Tuning a minibinder against a DUF5615 protein

A tryptophan stands out on one helix of the target, a DUF5615 domain-containing protein from a Chloroflexota bacterium. Around it lie histidines, a methionine, a β-strand and short loops, the site facing our 89-residue minibinder. All structures and binding effects described here come from prediction, not from laboratory tests.

Target: MRRRPGRDRARLPGSSACIGLGQVRFLVDFNVGRAVADYLRQAGHDTVFVGDADPCMSDVEILLWAVREHRIVVTMDTDFGELVYHSGYPHSRVLLLRMPGARREMKIHIVGWILEHHAGDLPGHFCVFDAGVLRIR

Starting binder: EREIRYPLGGDGRIYDVIFFLYMLLTGGGDGERRDEIIDKYLEEFERYPGKELIAKFIKAFSLNEEQRKRLNEILKILKERARRRREAQ

A model of the two together, with the target as the first chain:
């Protein structure tokens, strides 16, 4: 029996429920944690977690993967932002969470608020949540 | 470039109160709106026992011993301020 990490969401027979702009694809960095990735999947987003593929994956490999598959990178690593800026890839898509000390419940809460109100602002942008402000660049 | 503020002082959700306390503890929350936001949250502090707020805060954020002491002090100050504000109304 063959198992595949990151299995895509199966479409139900007779259903085409994935309509509109609310279906955003994510790549969740190891430092954000599995619980956020699980939340995003439960919220209906195609999401991969770095820890399921290769916990030692470099930031460059993560960026290339996200670009290839049109995924928004969710990360807490501030150095990732400089990597994206210097990469030259158009349509860089990053959500940087600057929340020192935050545990899974607070990270999920903030990500949930962003998705409920601003999911459509994430594709094609470099977004930073810091000190209670979501900055969309 | 756009800035969108997390809605501090919203519908009294417990996580709004917890995030506000986090900003106070870490020295965040600059600007002229800080006092306005404090006033909105003072009513919510009276709705929650101090032990409950601390327990929920610890589930949301990692705290060292010094930060726990500061959180307790902040909660005492805010509860007293909330009581005085209600009496002045």
């Amino acid at each position: 029996m063959r198992r595949r990490p990151g299995r895509d969401r199966a479409r139900l027979p007779g259903s085409s429920a994935c309509i509109g702009l609310g279906q955003v694809r994510f790549l969740v960095d190891f430092n954000v944690g599995r619980a956020v990735a699980d939340y995003l999947r439960q919220a209906g987003h195609d999401t991969v977690f770095v820890g399921d593929a290769d916990p030692c994956m470099s930031d460059v490999e993560i960026l290339l993967w996200a670009v290839r598959e049109h995924r928004i990178v969710v990360t807490m690593d501030t150095d990732f932002g400089e990597l994206v800026y210097h990469s030259g890839y158009p349509h860089s898509r990053v959500l940087l969470l600057r929340m020192p000390g935050a545990r899974r419940e607070m990270k999920i809460h903030i990500v949930g608020w962003i998705l409920e109100h601003h999911a459509g602002d994430l594709p094609g942008h470099f977004c930073v949540f810091d000190a209670g402000v979501l900055r969309i660049r | 470039e756009r800035e969108i503020r997390y809605p501090l002082g919203g519908d009294g959700r417990i996580y709004d109160v917890i995030f506000f306390l986090y900003m106070l503890l870490t020295g965040g929350g600059d600007g002229e709106r800080r006092d306005e936001i404090i006033d909105k949250y003072l009513e919510e502090f009276e709705r929650y026992p101090g032990k409950e707020l601390i327990a929920k805060f610890i589930k949301a954020f990692s705290l060292n011993e010094e930060q726990r002491k500061r959180l307790n002090e902040i909660l005492k100050i805010l509860k007293e301020r909330a009581r005085r504000r209600r009496e002045a109304q």

Residues numbered 99 and above are the target's, including that tryptophan, Trp113; lower numbers are the binder's. The binder's first strand pairs with the target's strand at Leu134 and Ile136, its first helix covers Met106, and residues 60 to 62 follow Gly101 to Arg103. Each step is compared with the baseline, the best design so far.

We begin with Glu1Lys, Arg13Tyr and Phe61Lys, which come out behind in the prediction. Glu1 lies against Arg137, loop residue Arg13 grazes His109, and Phe61 rests on Ala102 and Met106. The variant cannot be placed reliably, so its contacts are unknown. Lysine may suit neither a positive neighbour nor a greasy patch.

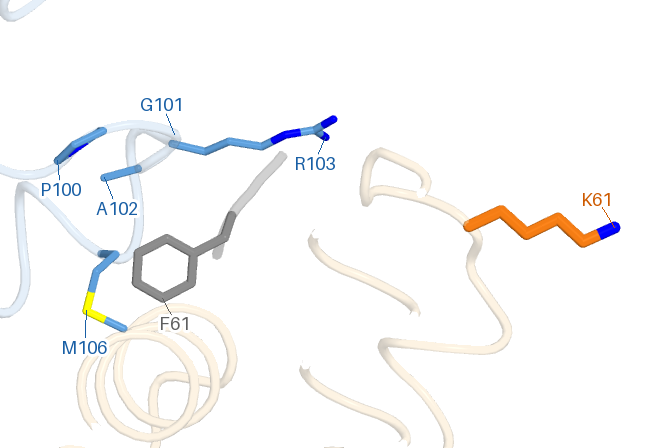
Phe61Lys near Ala102 and Met106, with the variant laid onto the earlier pose, the old side chain gray, the new one orange and target residues blue. Dashes in these pictures mark polar contacts in a single prediction; the text counts only contacts that most of the models share.

With Tyr6Met, Arg13Ser and Ser62Val, the modelled interface improves greatly, and all three enter the baseline. In the loop after the strand, Met6 gives up tyrosine's hydrogen bond and packing with His109 but keeps Ile110, Trp113, Phe129 and Gly132. A flexible, nonpolar chain may fit this hydrophobic patch more easily. Val62 trades serine's hydrogen bond to Arg103 for packing against it, while Ser13 remains peripheral. The credit cannot be divided among them.

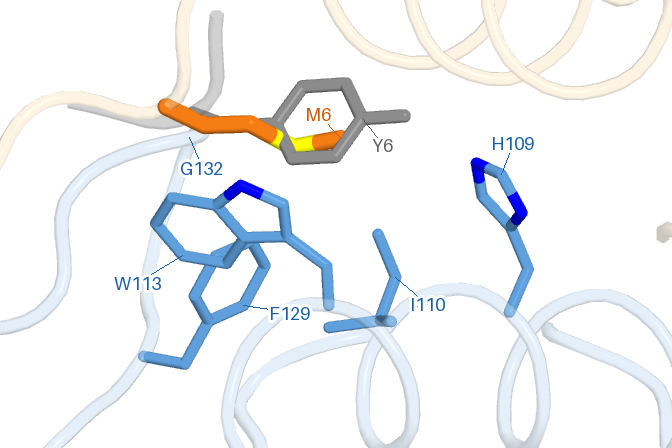
Tyr6Met among His109, Ile110, Trp113, Phe129 and Gly132.

Met6Leu with Tyr15Phe underperforms in silico. Leu6 loses Phe129, suggesting that methionine's longer, unbranched chain matters for reach. In the first helix, Phe15 keeps tyrosine's contacts with Glu105 and His109 and adds Met106, so position 6 is the likelier culprit.

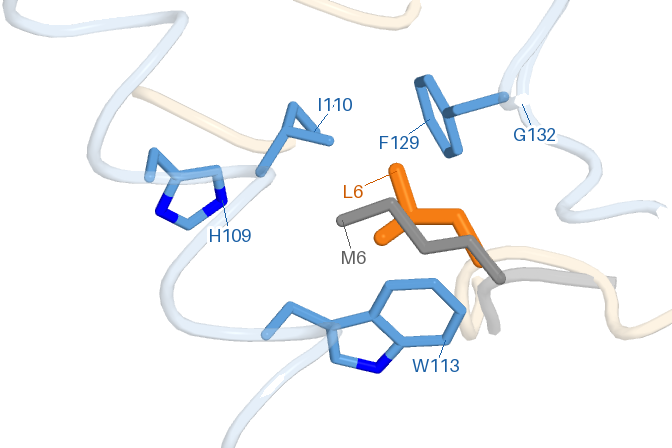
Met6Leu beside Ile110, Trp113 and Phe129.

Ile4Leu and Pro49Thr come out far ahead in the prediction and are carried forward. On the strand, Leu4 retains His118, Ile136 and the backbone hydrogen bond to Leu134, and now also packs against Leu134. Moving the branch outward may fill this spot better. Loop position 49 has no lasting contact with the target in either form, though it could act through the fold.

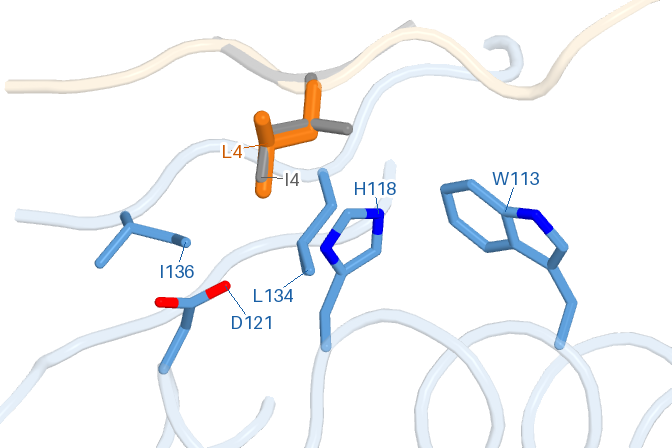
Ile4Leu beside His118, Leu134 and Ile136.

Asp16Ser plus Val62Leu is predicted to be very harmful. Ser16, in the first helix, forms a hydrogen bond to His109, which aspartate only brushes. Leu62 keeps its backbone bond to Gly101 but no longer packs against it, and Met23 loses Gly132. Compact valine may fit this loop better, although these shifts seem small for such a drop.

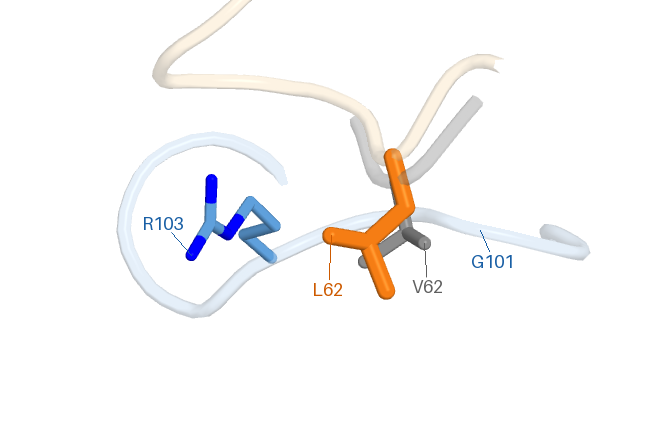
Val62Leu next to Gly101 and Arg103.

The modelled interface deteriorates with Leu4Ile and Ile58Phe. Ile4 touches the same residues as leucine here, and position 58, in the third helix, keeps its backbone hydrogen bond to Arg103. Val62 loses its packing on Gly101, but the contacts offer no clear explanation.

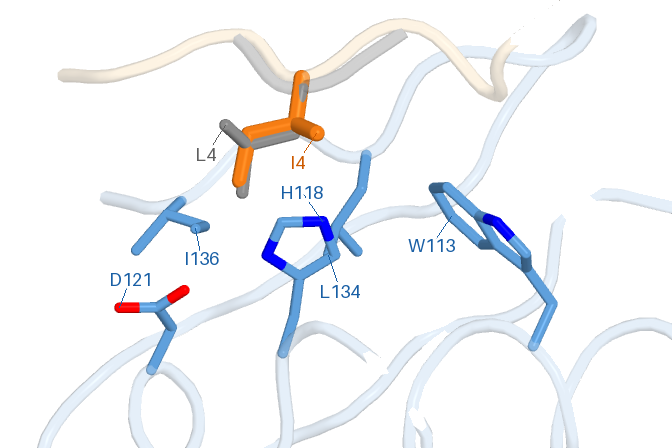
Leu4Ile near His118, Leu134 and Ile136.

Leu4Val together with Arg5Phe falls far behind in the prediction. The shorter Val4 keeps His118 and its backbone bond but stops packing on Leu134 and Ile136. Phe5 lies on Val133 as arginine does, while Met23 and Val62 lose packing farther away. Either mutation could be responsible.

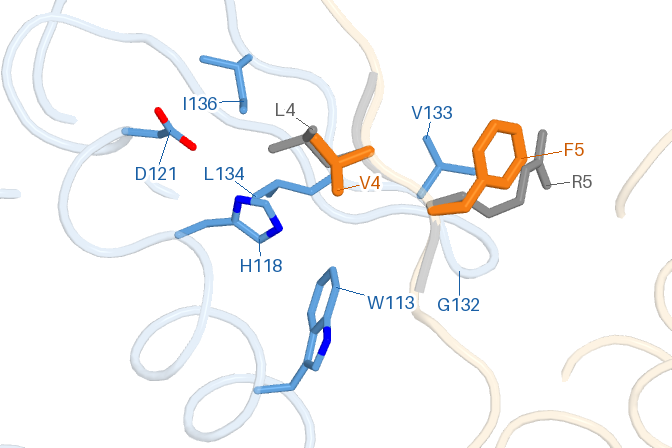
Leu4Val and Arg5Phe near His118, Val133, Leu134 and Ile136.

The next step, Leu4Ile, Tyr22Ile and Lys59Ala, underperforms badly in silico. No dependable binding geometry emerges. In the baseline, Lys59 only skims Arg103 and Glu105 from the third helix, whereas Tyr22 reaches from the first helix to hydrogen-bond with the backbone of Pro100. Isoleucine cannot supply that bond, which may contribute.

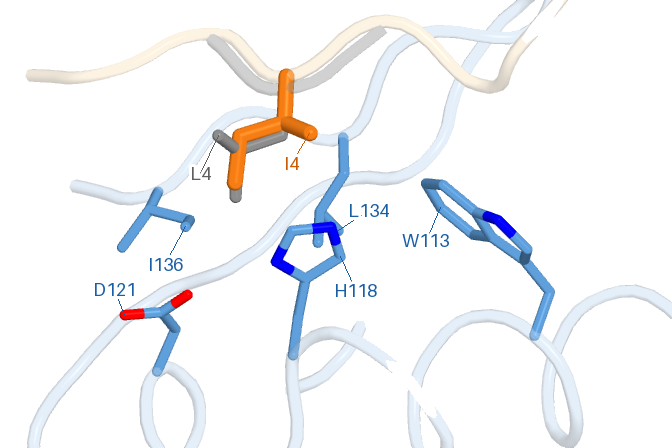
Leu4Ile in the vicinity of Trp113, His118 and Leu134.

Leu4Ser and Lys59Asn are predicted to do considerable harm. Ser4 gains a hydrogen bond to His118 but gives up packing on Leu134 and Ile136, while Asn59 stays as marginal as lysine. A small polar group seems a poor exchange for that nonpolar contact.

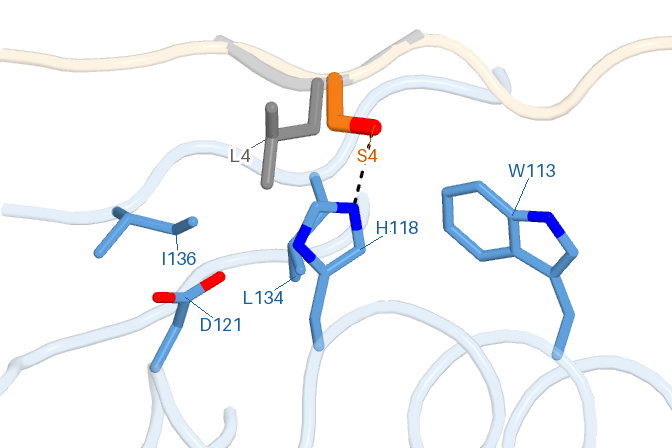
Leu4Ser with His118, Leu134 and Ile136.

Pairing Leu4Ser with Asp11Thr makes the modelled interface deteriorate sharply. Serine makes the same trade, and Met6 and Met23 both stop packing on Gly132. Loop position 11 hardly meets His109 before or after. Two large losses with different partners point toward serine as the problem.

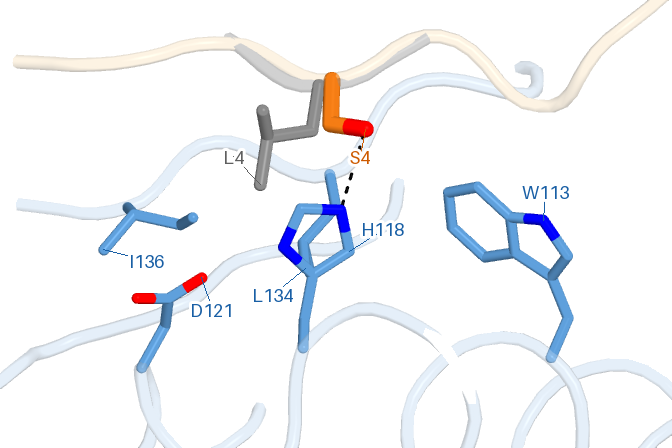
Leu4Ser near Trp113, His118 and Leu134.

Tyr15Ile with Ala60Ile comes out far behind in the prediction. Ile15 keeps tyrosine's partners, Glu105, Met106 and His109. In the third helix, Ile60 packs on Glu105 where alanine packs on Met106. Ile18 also loses Met106, and Ile58 its bond to Arg103, despite a new salt bridge from Lys56 to Glu105. The added bulk may displace the helices, and β-branched residues such as isoleucine are also less comfortable in helices than alanine.

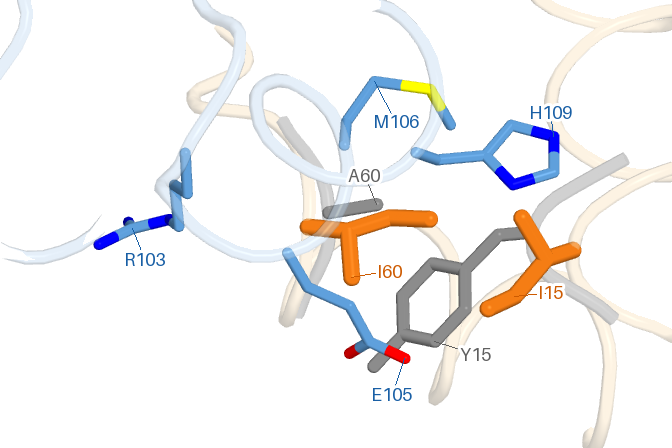
Ala60Ile and Tyr15Ile around Arg103, Glu105, Met106 and His109.

Arg33Tyr and Ala60Leu underperform in silico. Position 33, in the second helix, stays clear of the target. Leu60 keeps Met106 and adds Glu105, which also gains polar links to Tyr15 and Lys56. However, Tyr15 loses Met106 and Met23 loses Gly132, again hinting that a larger residue at 60 disturbs nearby packing.

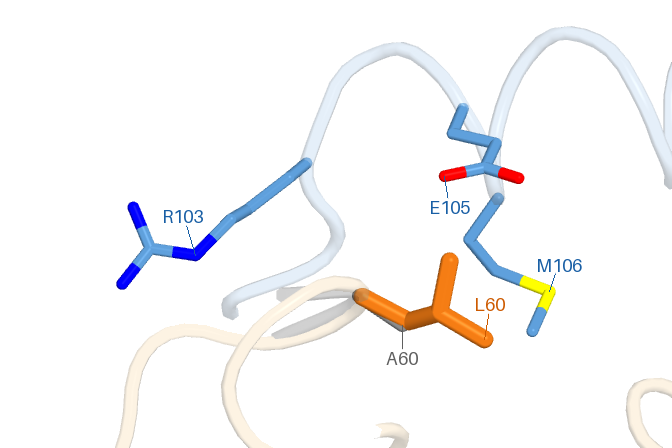
Ala60Leu beside Arg103, Glu105 and Met106.

The combination of Glu3Ser, Asp11Ser and Phe19Trp is predicted to be strongly harmful. On the strand, Ser3 loses glutamate's salt bridge to Arg135 and most of its contact with Val133. Ser11 leaves the target. In the first helix, Trp19 adds Met99 to phenylalanine's partners, but Met6 and Met23 come off Gly132. Both the missing charge and crowding by the larger ring are plausible costs.

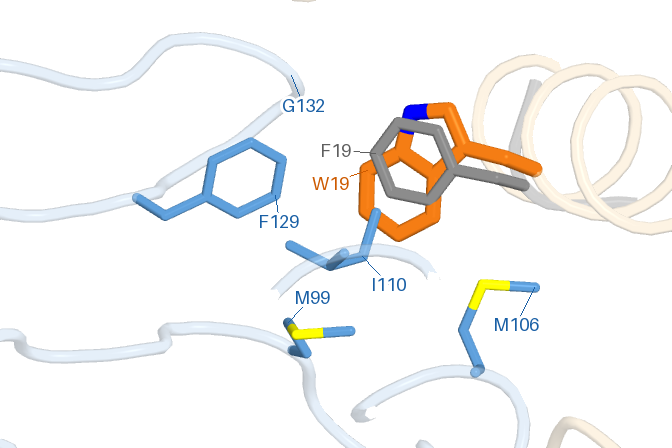
Phe19Trp among Met99, Met106, Ile110, Phe129 and Gly132.

After Glu3Pro, Leu4Ala and Asp11Ser, the modelled interface deteriorates severely. Pro3 forfeits the Arg135 salt bridge, and proline generally suits strands poorly. Ala4 keeps its backbone bond but packs only on His118, and Ser11 again drifts out of contact. The strand probably needs side-chain support as well as backbone pairing.

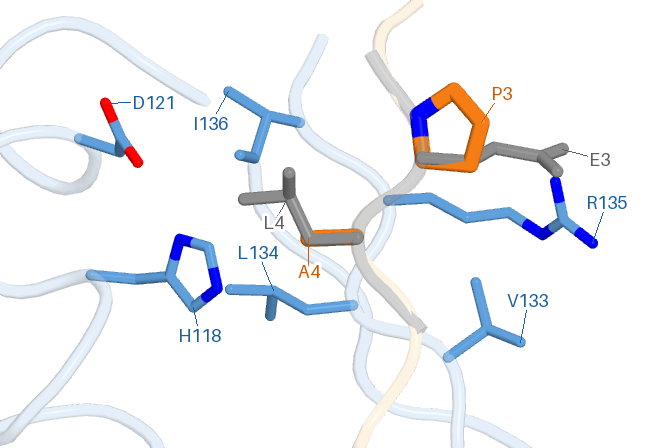
Leu4Ala and Glu3Pro near His118, Val133, Leu134 and Arg135.

Glu1Thr, Glu3Trp and Leu4Arg come out behind in the prediction. Thr1 has only a glancing contact with Arg137, and Trp3 covers Val133 and Arg135 without the salt bridge. Arg4 loses packing on Leu134 but keeps His118 and Ile136, and forms a salt bridge with Asp121. Its long carbon chain and charged tip may help explain why this loss is milder than those involving serine or alanine at position 4.

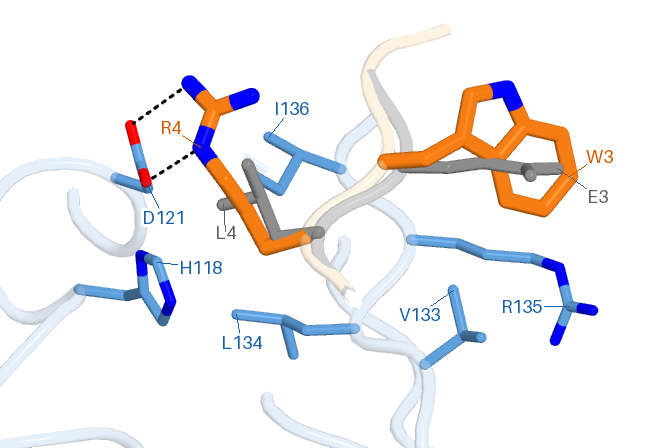
Leu4Arg and Glu3Trp near His118, Asp121, Val133 and Arg135.

Leu4Asn with Asp16Asn underperforms by a wide margin in silico. Asn4 adds a hydrogen bond to the Leu134 backbone, and Asn16 one to His109. Yet position 4 stops packing on Leu134 and Ile136, and Met6 and Met23 lose Gly132. Once more, extra hydrogen bonds appear not to repay lost packing.

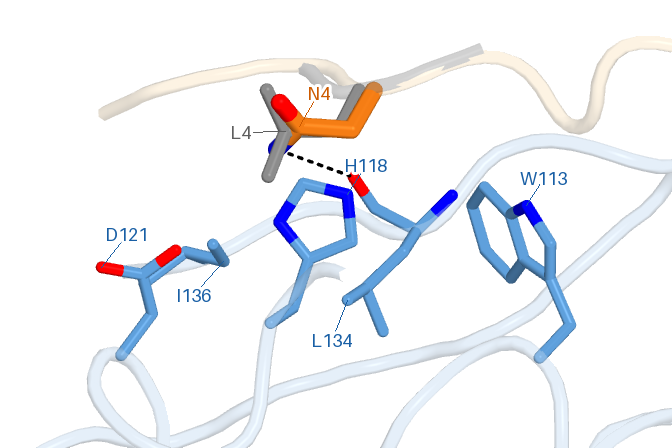
Leu4Asn beside His118, Leu134 and Ile136.

Tyr22Lys and Lys59Leu are predicted to be highly harmful. The model finds no convincing placement, so there are no new contacts to read. This echoes the earlier variant altering both positions. Since Lys59 contributes little direct contact, losing Tyr22's ring and its bond to Pro100 is the likelier cause, though it is never tested alone.

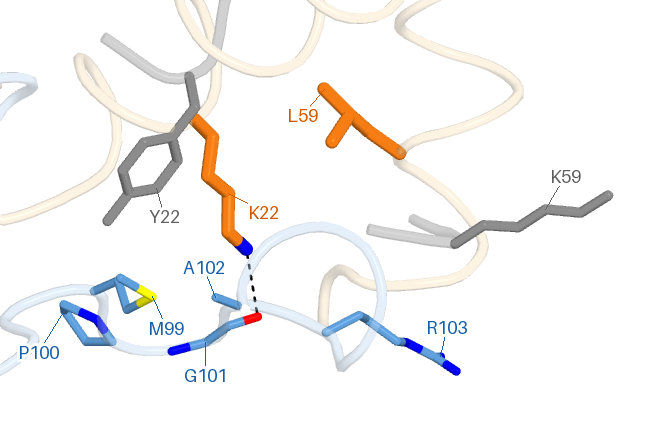
Tyr22Lys and Lys59Leu near the target loop from Met99 to Arg103.

Leu4Val with Tyr15Leu outperforms the baseline in silico, and both mutations are kept. Val4 gives up packing on Leu134 and Ile136 as before, but this time it reaches Trp113 as well as His118. Leu15 preserves tyrosine's contacts with Glu105, Met106 and His109, with a smaller side chain well suited to a helix. It may let the binder settle differently. Valine's earlier loss alongside Arg5Phe shows why a mutation must be judged with its companions.

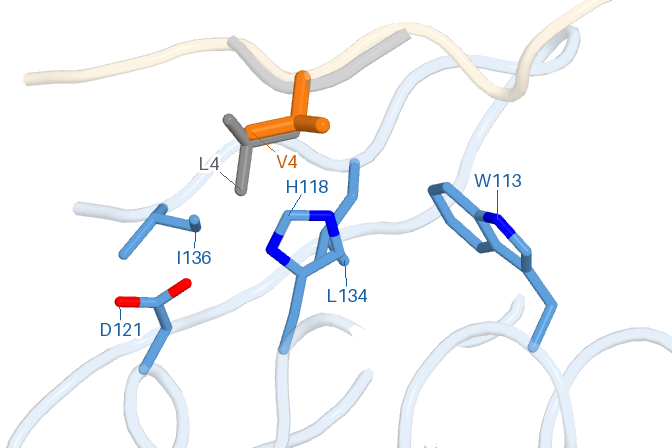
Leu4Val near Trp113, His118, Leu134 and Ile136.

With Arg5Pro, Met23Ile and Ala60Asn, the modelled interface deteriorates. Pro5 is as peripheral as arginine, and Ile23, in the first helix, keeps Ala131 but loses Gly132. Asn60 adds hydrogen bonds to Glu105 and the Met106 backbone, yet Met6 loses Phe129 and Phe61 loses Gly101. The lost packing may outweigh the polar gains.

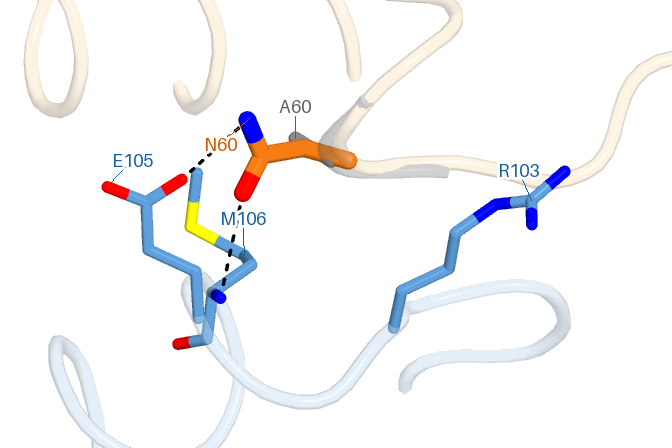
Ala60Asn next to Arg103, Glu105 and Met106.

The best design overall is therefore the one from the Leu4Val and Tyr15Leu step. It differs from the start by Ile4Val, Tyr6Met, Arg13Ser, Tyr15Leu, Pro49Thr and Ser62Val, and comes out far ahead of it in the prediction, with a confidently modelled interface.

Final binder: EREVRMPLGGDGSILDVIFFLYMLLTGGGDGERRDEIIDKYLEEFERYTGKELIAKFIKAFVLNEEQRKRLNEILKILKERARRRREAQ

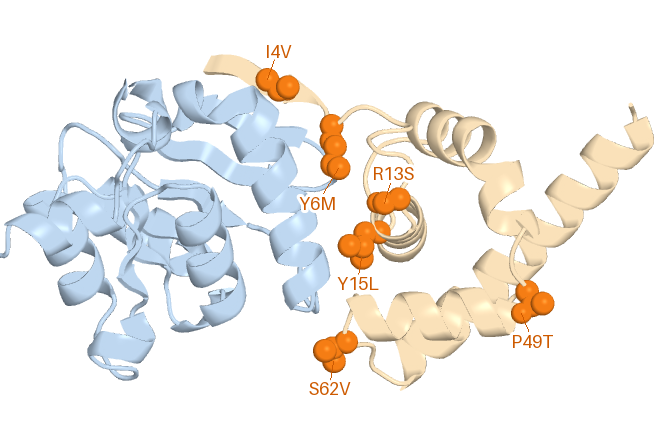
The final complex, with the target pale blue, the binder pale orange and side chains that differ from the start as orange spheres.

For this target, the predictions favor a binder strand paired with Leu134 and Ile136, with Arg2 facing Asp121 and Glu3 facing Arg135. Position 4 does best with a medium-sized nonpolar side chain against His118, leucine or valine depending on context. Met6 and Phe19 cover the hydrophobic patch at Ile110, Phe129 and Gly132, with Met6 and Pro7 on Trp113 and Met23 on Ala131 and Gly132. Leu15, Ile18, a small Ala60 and Phe61 surround Met106, while Tyr22 bonds to Pro100 and compact Val62 fits against Gly101 and Arg103.

The predictions disfavor designs that put alanine or small polar residues at position 4, remove Glu3's charge, replace Tyr22 or enlarge positions 19, 60 or 62, although each of these changes is seen only alongside others. Broadly, they favor snug nonpolar packing around the backbone pairing over extra hydrogen bonds gained at its expense.